Engineer: How does a nanobody grip a helical surface where nonpolar side chains lie among lysines and glutamates? It has to cover the greasy parts without stranding the charges. The target is a four helix bundle protein from Pseudomonadota.

Target sequence: MTQKIRDHKDLEVWKKGKTLVKEIYLITAQFPPTEKYNLSSQMQRAAISIPANIAEGYMRASRKEYLQFLAIASGSASELETLIIIAAELGFIKPAQTIILSKTADDLRRMLFGLRQKLAQTPKPNTQNPIAA

Starting nanobody: QVQLVESGGGLVQAGGSLRLSCAASGSIGDVLVMGWYRQAPGKQRELVATITSEDRTYYADSVKGRFTISRDNAKNTVYLQMNSLKPEDTAVYYCRHVTLDGSRASDYWGQGTQVTVSS

A model of the two together, with the target as the first chain:
């Protein structure tokens, strides 16, 4: 009897976020084993946070809550890009891999921005301003 | 309750082979990444091999060419074929599954299986 409601899995931005998680796990697997574990762990957590927050917001139904979770996802994408830059400067990511990861992160941020703008532009129901007595 | 269960470990002579397997004991959700890690006594746990749901792989330099990671798409099971084993491969081997099902991310680890390579 109970049907699952339609969910975030049909969203292109969520699918793209999942792809980025997989790429981050592959790239961080090649990091040297020393204190770089802290960097790899942070990158992995930031990457997972993107699709997780998209899904959480989508399932809340409230536009205000959805926008809040999308903002968190966008912040996580910015954090991840910073961590990608740091890893590249430390020599842990090759230039070609950095380009690929940066494009994926950039596409995600653009998709999140567009979605947030569309949701923020939904007009309130039209009401006339009554004249105060 | 989900548990990852490793099997296939044991004692083997140098130059020998072992095949490890790791399966979930319940519903685990959508698996994105699977992997094998190992920890020798007194050492930090290190990555051995990882595989994504699209069969993209990575191997630590110390095992490249000798170990092969693979998975069974239908069963969320990951395998590690270990050939040309060396005493330096002696460790407890752990499997890991990283899942994301909607907003829920999970990081599952097995309890480990001992691999001992004698000279």
């Amino acid at each position: 009897m109970t049907q699952k409601i339609r969910d975030h899995k049909d969203l292109e931005v969520w699918k793209k976020g999942k792809t980025l998680v997989k790429e981050i796990y592959l790239i961080t697997a090649q990091f040297p084993p020393t204190e770089k574990y802290n960097l790899s762990s942070q990158m992995q957590r930031a990457a997972i946070s993107i699709p997780a927050n998209i899904a959480e917001g989508y399932m809340r139904a409230s536009r205000k809550e959805y926008l809040q979770f999308l903002a968190i996802a966008s912040g996580s994408a910015s954090e991840l890009e910073t961590l990608i830059i740091i890893a590249a400067e430390l020599g842990f990511i090759k230039p070609a891999q950095t380009i690929i990861l940066s494009k994926t992160a950039d596409d995600l941020r653009r998709m999140l921005f567009g979605l947030r703008q569309k949701l923020a532009q939904t007009p309130k129901p039209n009401t006339q301003n009554p004249i105060a007595a | 309750q989900v548990q990852l269960v490793e099997s296939g470990g044991g004692l083997v002579q140098a130059g020998g082979s072992l095949r490890l397997s790791c399966a979930a004991s319940g519903s685990i959700g959508d698996v994105l990444v699977m992997g094998w890690y190992r920890q020798a006594p007194g050492k930090q746990r290190e990555l051995v091999a990882t595989i994504t749901s699209e069969d993209r792989t990575y191997y630590a330099d110390s095992v490249k060419g000798r170990f092969t990671i693979s998975r069974d798409n239908a069963k969320n099971t990951v395998y590690l074929q270990m050939n040309s084993l060396k005493p330096e491969d002696t460790a407890v081997y752990y499997c890991r599954h990283v899942t994301l099902d909607g907003s829920r991310a999970s990081d599952y680890w097995g309890q480990g299986t001992q691999v001992t390579v004698s000279s």

Analyst: Every structure and outcome here is a computed prediction, with no experiment to confirm it. Numbering runs sequentially along each chain rather than following an antibody scheme. Mutations are always in the nanobody, and each design is compared with the parent, the best so far.

Engineer: What does Glu54→Arg/Tyr58→His do in CDR2? Glu54 forms a salt bridge with the target's Lys22, and Tyr58 rests on its Ala29 and Gln30.

Analyst: Predicted affinity is far lower, with no reliable pose. Arginine may be repelled by the lysine, but either mutation could contribute. The starting design remains the parent.

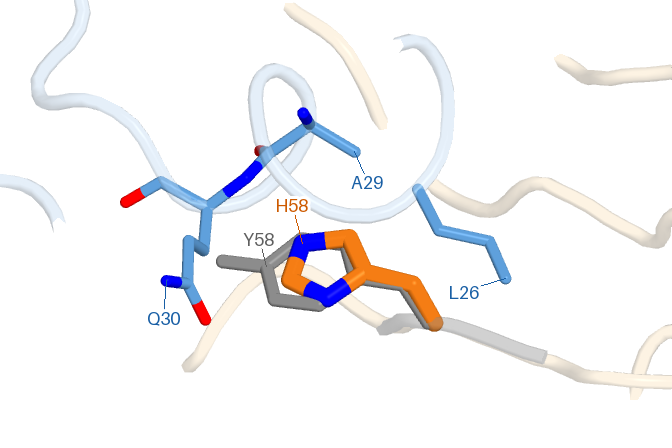
Tyr58→His, overlaid on the parent's pose near target Leu26, Ala29 and Gln30, with the old side chain gray, the new one orange and target residues blue. Throughout, dashed lines are the polar contacts of just the one model drawn; the text follows the consensus of the predictions, so the two can differ.

Engineer: And Asp101→Tyr? This CDR3 aspartate has no consistent contact with the target.

Analyst: The modelled interface deteriorates, so the parent stands. The binder's placement becomes uncertain, and the contacts don't explain why.

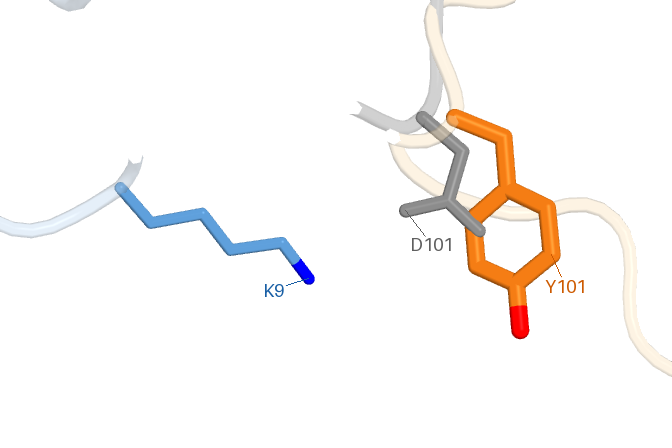
Asp101→Tyr near target Lys9.

Engineer: Arg56 in CDR2 pairs with the target's Glu23 and leans on its Leu26. What about Arg56→Tyr?

Analyst: Predicted affinity is much lower, no trustworthy pose emerges, and the mutation is dropped. Arginine offers both a charged tip and a hydrocarbon stem. Tyrosine might cover the leucine, but it cannot balance the glutamate's charge.

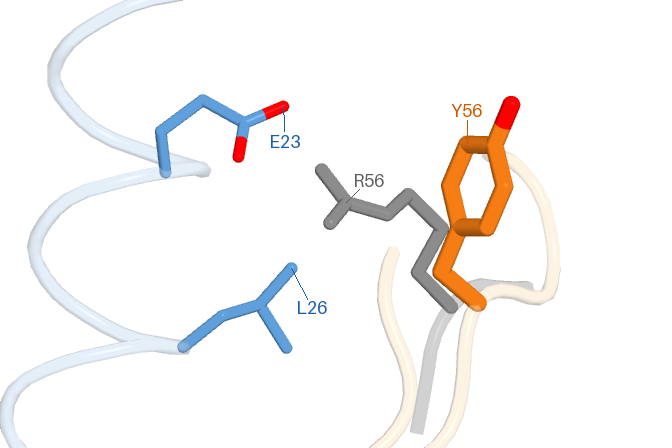
Arg56→Tyr beside target Glu23 and Leu26.

Engineer: What about Glu54→Arg alone, at the salt bridge to target Lys22?

Analyst: Predicted affinity is lower, again without a dependable pose, so Glu54 stays. Facing positive charges are the likely trouble. The loss is smaller than with His58 included, suggesting that histidine adds a cost there.

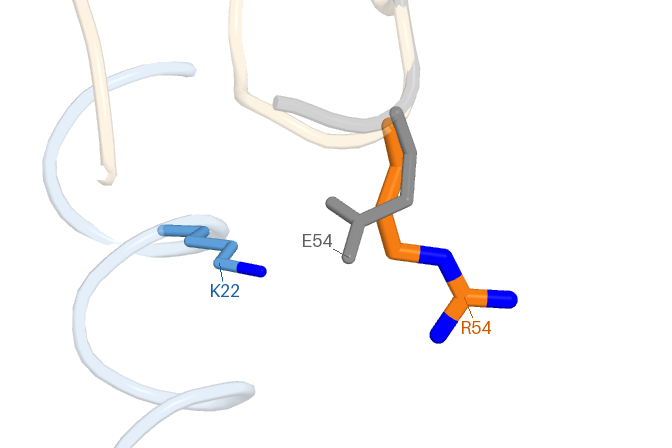
Glu54→Arg, overlaid on the parent's pose near target Lys22.

Engineer: Thr52 in CDR2 sits against the target's Lys22 and Leu26. How does Thr52→Ile fare?

Analyst: The modelled interface improves, making this the parent. Ile52 touches the same residues, and its extra hydrocarbon may suit the leucine and the lysine's stem. The gain comes even though target Lys22 loses its hydrogen bond to binder Ser53 and its salt bridge to Glu54.

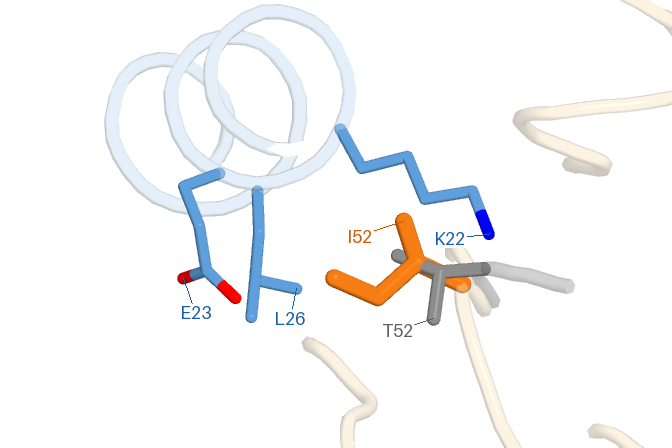
Thr52→Ile among target Lys22, Glu23 and Leu26.

Engineer: Consider Ile52→Thr/Glu54→Asp/Asp55→Gly/Ser103→Ala. Ile52 covers target Lys22 and Leu26, while Glu54 and Asp55 have no steady partners. Ser103 in CDR3 meets target Ala52, Ala55 and Glu56, hydrogen bonding to the glutamate.

Analyst: The modelled interface deteriorates sharply, and the parent is unchanged. No reliable pose remains. Glycine could loosen CDR2, but these mutations can't be judged separately here.

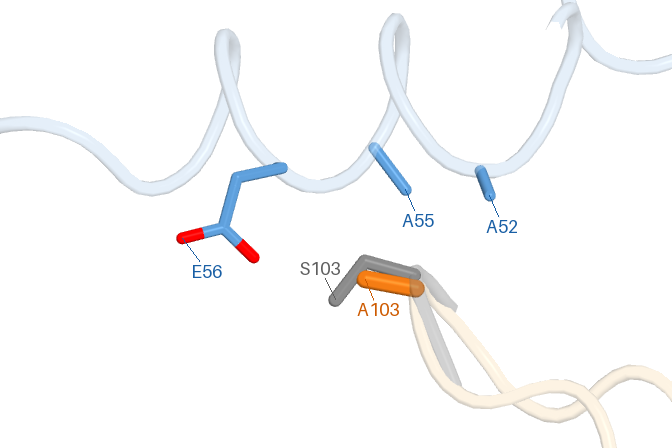
Ser103→Ala beside target Ala52, Ala55 and Glu56.

Engineer: What about Glu54→Asp/Tyr58→Ala? Glu54 is still unpaired, and Tyr58 lies on target Ala29 and Gln30.

Analyst: Predicted affinity is higher, and both mutations carry forward. Asp54 finds no steady partner, and Ala58 only grazes target Leu26, Ala29 and Gln30. Binder Leu32 also comes off target Lys22, and Ser103 off target Ala52. Thinner contacts don't explain the gain, but the ring at 58 seems dispensable.

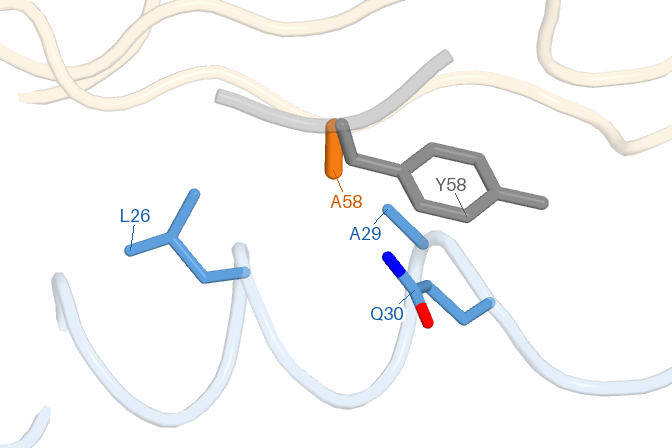
Tyr58→Ala near target Leu26, Ala29 and Gln30.

Engineer: And Thr50→Arg/Arg96→Tyr? Thr50 in CDR2 brushes target Tyr25, Leu26 and Ala29, while Arg96 in CDR3 skims target Tyr25 and Gln44.

Analyst: Predicted affinity is far lower, the pose is uncertain, and neither is kept. A long, charged side chain may fit poorly on that nonpolar patch, though Tyr96 could also be responsible.

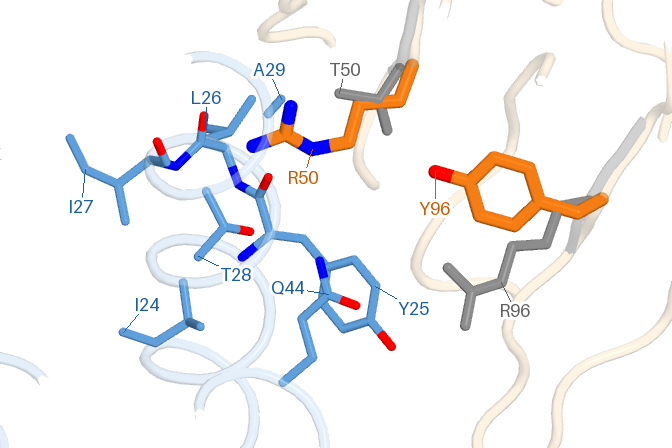
Thr50→Arg/Arg96→Tyr, overlaid on the parent's pose near target Tyr25, Leu26, Ala29 and Gln44.

Engineer: What does Thr50→Leu do at that same light contact with target Tyr25, Leu26 and Ala29?

Analyst: The modelled interface improves, and this becomes the parent. Leu50 settles against target Ala29, and a backbone hydrogen bond appears between binder Arg45 and target Tyr37. Leucine probably fills nonpolar space that threonine hardly reaches.

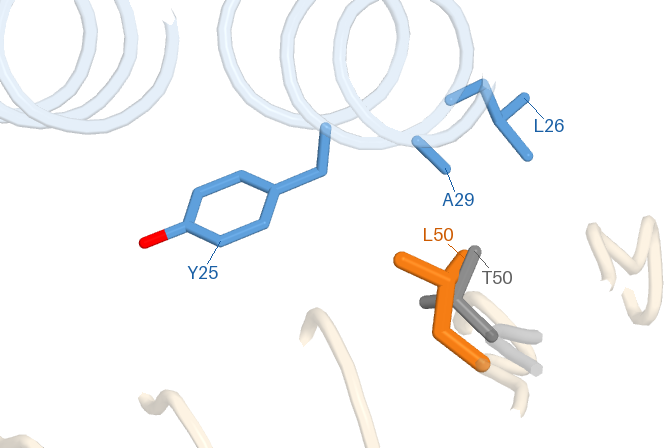
Thr50→Leu beside target Tyr25, Leu26 and Ala29.

Engineer: In CDR1, Asp30 lightly touches the target's Lys9 and Lys18. How about Asp30→Tyr?

Analyst: Predicted affinity is lower, so Asp30 stays. The tyrosine merely grazes Lys18. An acid near these lysines probably supplies an attraction that a neutral ring lacks.

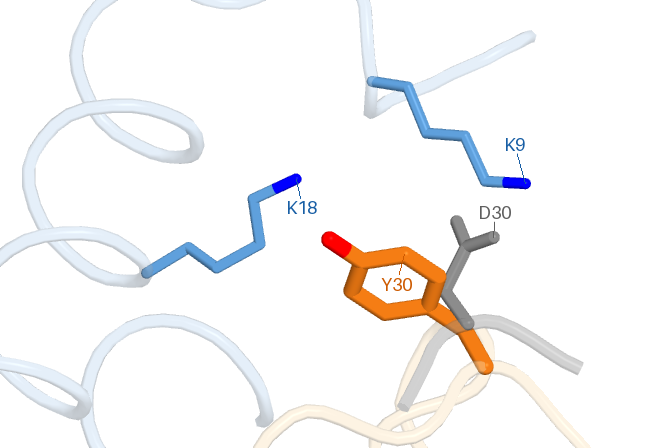
Asp30→Tyr near target Lys9 and Lys18.

Engineer: Take Leu32→Val/Arg56→Thr/Leu100→Tyr/Ser103→Gly. Leu32 in CDR1 covers target Lys18 and Val21, and Arg56 holds target Glu23 and Leu26. In CDR3, Leu100 lies on target Pro51 and Ala52, and Ser103 meets target Ala55 and hydrogen bonds to Glu56.

Analyst: The modelled interface deteriorates greatly, leaving no credible pose, and the parent stands. Losing Arg56's charge is a plausible cause, given the earlier tyrosine there, but every mutation here alters a contact.

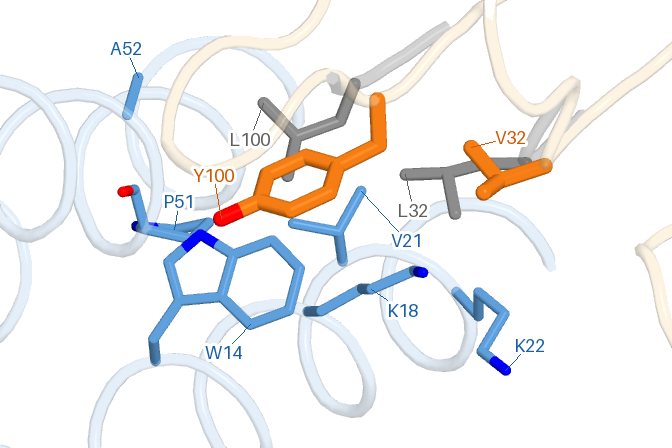
Leu100→Tyr and Leu32→Val, overlaid on the parent's pose near target Trp14, Lys18, Val21, Pro51 and Ala52.

Engineer: What about Asp101→Gly/Ser103→Glu? Asp101 just reaches target Lys9, and Ser103 has its contacts with target Ala55 and Glu56.

Analyst: Predicted affinity is about the same, so the parent is retained. Neither new residue has a steady contact, and binder Arg45 loses its hydrogen bond. However, target Lys18 gains a salt bridge to binder Asp30 and packing from Leu100, which may compensate.

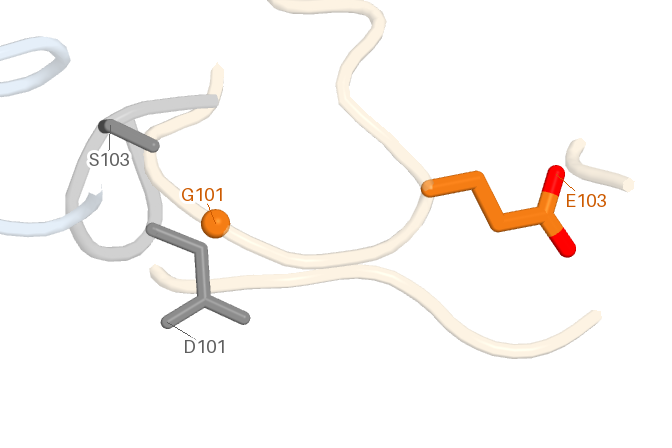
Ser103→Glu and Asp101→Gly, with the parent overlaid on the new pose and no target residue near enough to draw.

Engineer: And Asp30→Glu/Leu50→Thr/Ile52→Thr/Ser103→Ala? On the target, Asp30 brushes Lys9 and Lys18, Leu50 covers Ala29, Ile52 covers Lys22 and Leu26, and Ser103 meets Ala55 and Glu56.

Analyst: The modelled interface holds level, and the parent stays. Glu30 forms a salt bridge with target Lys18, perhaps offsetting the lighter touch of Thr50. Thr52 and Ala103 keep the existing packing, without the serine's hydrogen bond. Binder Val33 gains target Lys22, while Leu32 leaves target Lys18.

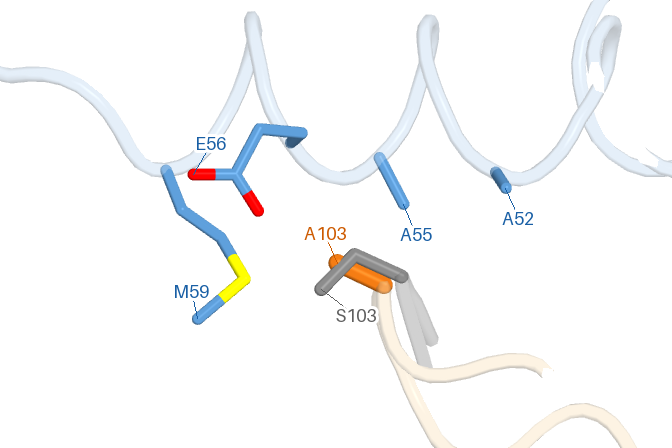
Ser103→Ala near target Ala52, Ala55, Glu56 and Met59.

Engineer: What does Ser103→Ala do alone, given that the serine touches target Ala55 and hydrogen bonds to Glu56?

Analyst: Predicted affinity is essentially unchanged, and Ser103 remains. Alanine rests on both residues. The serine's hydrogen bond disappears, as does that of binder Arg45, so neither seems to contribute much.

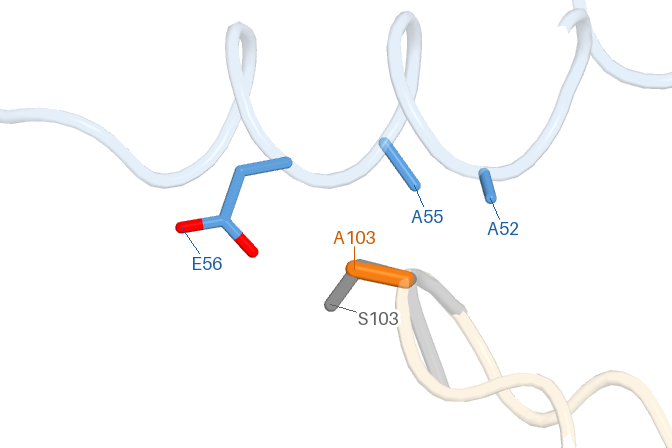
Ser103→Ala against target Ala52, Ala55 and Glu56.

Engineer: Consider Ile52→Thr/Arg96→Lys/Ser103→Ala/Arg104→Lys. Ile52 lies on target Lys22 and Leu26, Arg96 skims target Tyr25 and Gln44, Ser103 meets target Ala55 and Glu56, and Arg104 in CDR3 has no steady partner.

Analyst: Predicted affinity is higher, and all four enter the parent. Thr52 and Ala103 preserve the packing, Lys96 grazes target Tyr25, and Lys104 stays free. Binder Arg45 loses its hydrogen bond, but Asp54 now forms a salt bridge with target Lys22. Threonine may leave room for that pairing, since isoleucine had disrupted Glu54's, though no single mutation can be credited.

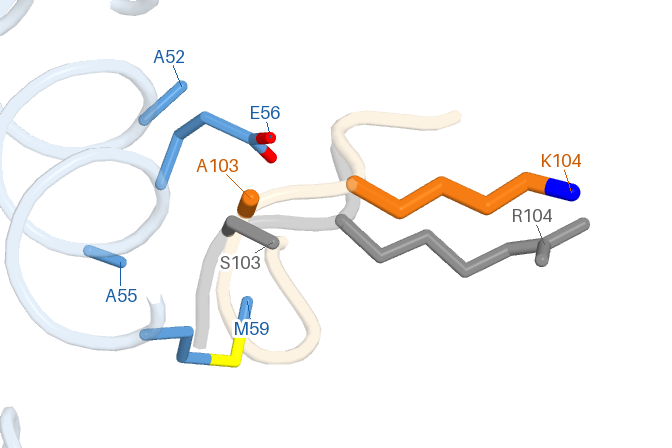
Ser103→Ala and Arg104→Lys near target Ala52, Ala55, Glu56 and Met59.

Engineer: How about Leu100→Tyr/Gly102→Ser in CDR3? Leu100 nestles against target Trp14, Pro51 and Ala52, while Gly102 brushes target His8, Trp14 and Ala55.

Analyst: The modelled interface deteriorates, so both are dropped. Tyr100 keeps Pro51 and Ala52 and hydrogen bonds to the backbone of target Ile48, but loses Trp14. Ser102 gains a backbone hydrogen bond with target His8, and binder Leu32 picks up target Lys22. These additions may not repay the lost tryptophan contact or the glycine's flexibility.

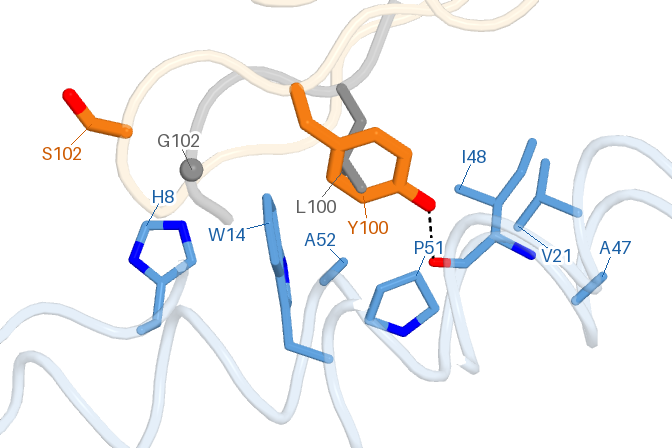
Leu100→Tyr/Gly102→Ser near target His8, Trp14, Ile48, Pro51 and Ala52.

Engineer: Ala103 rests on target Ala55 and Glu56. What happens with Ala103→Ser?

Analyst: Predicted affinity hardly moves, and the parent keeps alanine. Serine retains the packing and restores the hydrogen bond to Glu56, which probably just replaces bonds to water.

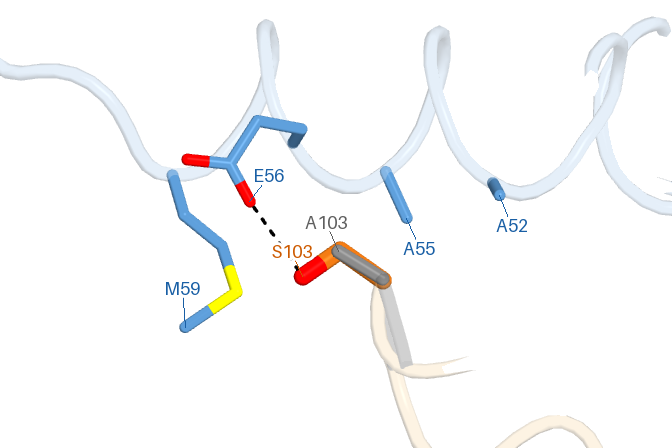
Ala103→Ser near target Ala52, Ala55, Glu56 and Met59.

Engineer: And Leu50→Thr/Asp55→Gly/Arg56→Tyr/Lys96→Arg? Leu50 covers target Leu26 and Ala29, Asp55 has no steady contact, Arg56 holds target Glu23 and Leu26, and Lys96 grazes target Tyr25.

Analyst: The modelled interface deteriorates severely, with no reliable pose, and the parent stands. Arg56→Tyr is the leading suspect because it causes a large predicted loss alone, though the others may add to it.

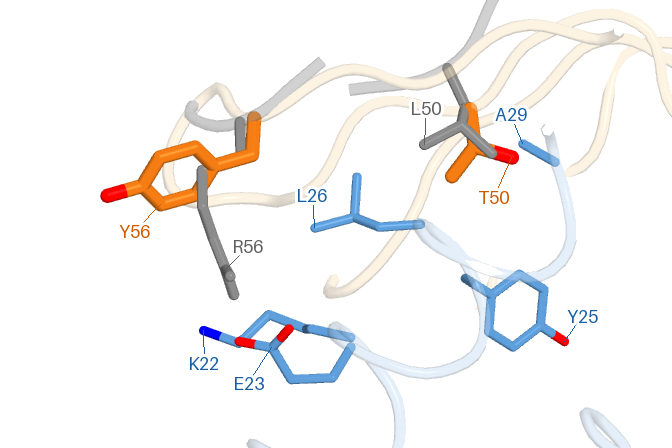
Leu50→Thr and Arg56→Tyr near target Lys22, Glu23, Tyr25, Leu26 and Ala29.

Engineer: Which design comes out best overall?

Analyst: The one carrying Thr50→Leu/Glu54→Asp/Tyr58→Ala/Arg96→Lys/Ser103→Ala/Arg104→Lys, with position 52 back at threonine. Its predicted affinity is far higher than the starting design's, and its interface is modelled with confidence.

Final nanobody: QVQLVESGGGLVQAGGSLRLSCAASGSIGDVLVMGWYRQAPGKQRELVALITSDDRTAYADSVKGRFTISRDNAKNTVYLQMNSLKPEDTAVYYCKHVTLDGAKASDYWGQGTQVTVSS

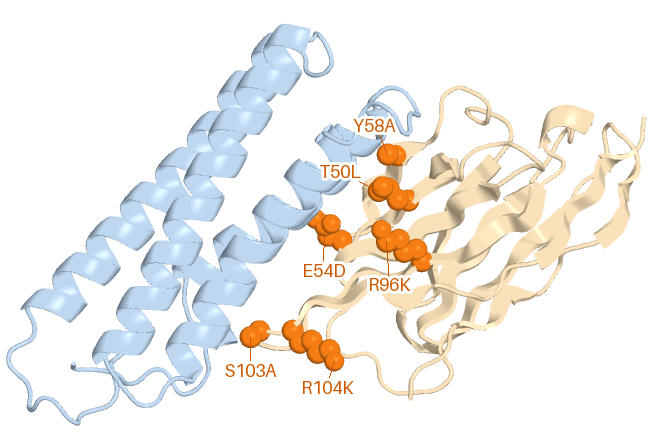
The whole final complex, with the target pale blue, the binder pale orange and side chains that differ from the start as orange spheres.

Engineer: So what does this target want from a binder?

Analyst: The predictions favor nonpolar packing bordered by complementary charges. Binder Leu50, Thr52 and framework Leu47 cover the patch around target Leu26 and Ala29, with isoleucine also workable at 52. Val33 and Val98 meet target Tyr25, Leu32 meets target Lys18 and Val21, and Leu100 fits against target Trp14, Pro51 and Ala52.

Among the charges, arginine at 56 facing target Glu23 has the strongest support. An acid suits position 30, near target Lys9 and Lys18. Another suits 54, joining Ser53 at target Lys22, although that salt bridge is not indispensable. Alanine suffices at 58, and alanine and serine do equally well at 103.

The predictions argue against arginine at 54 and tyrosine at 30, 56 or 101. Arginine at 50, glycine at 55 and tyrosine at 100 are doubtful, but appear only alongside other mutations. An added hydrogen bond is not enough to raise predicted affinity here, and matching charge and nonpolar shape is the better guide.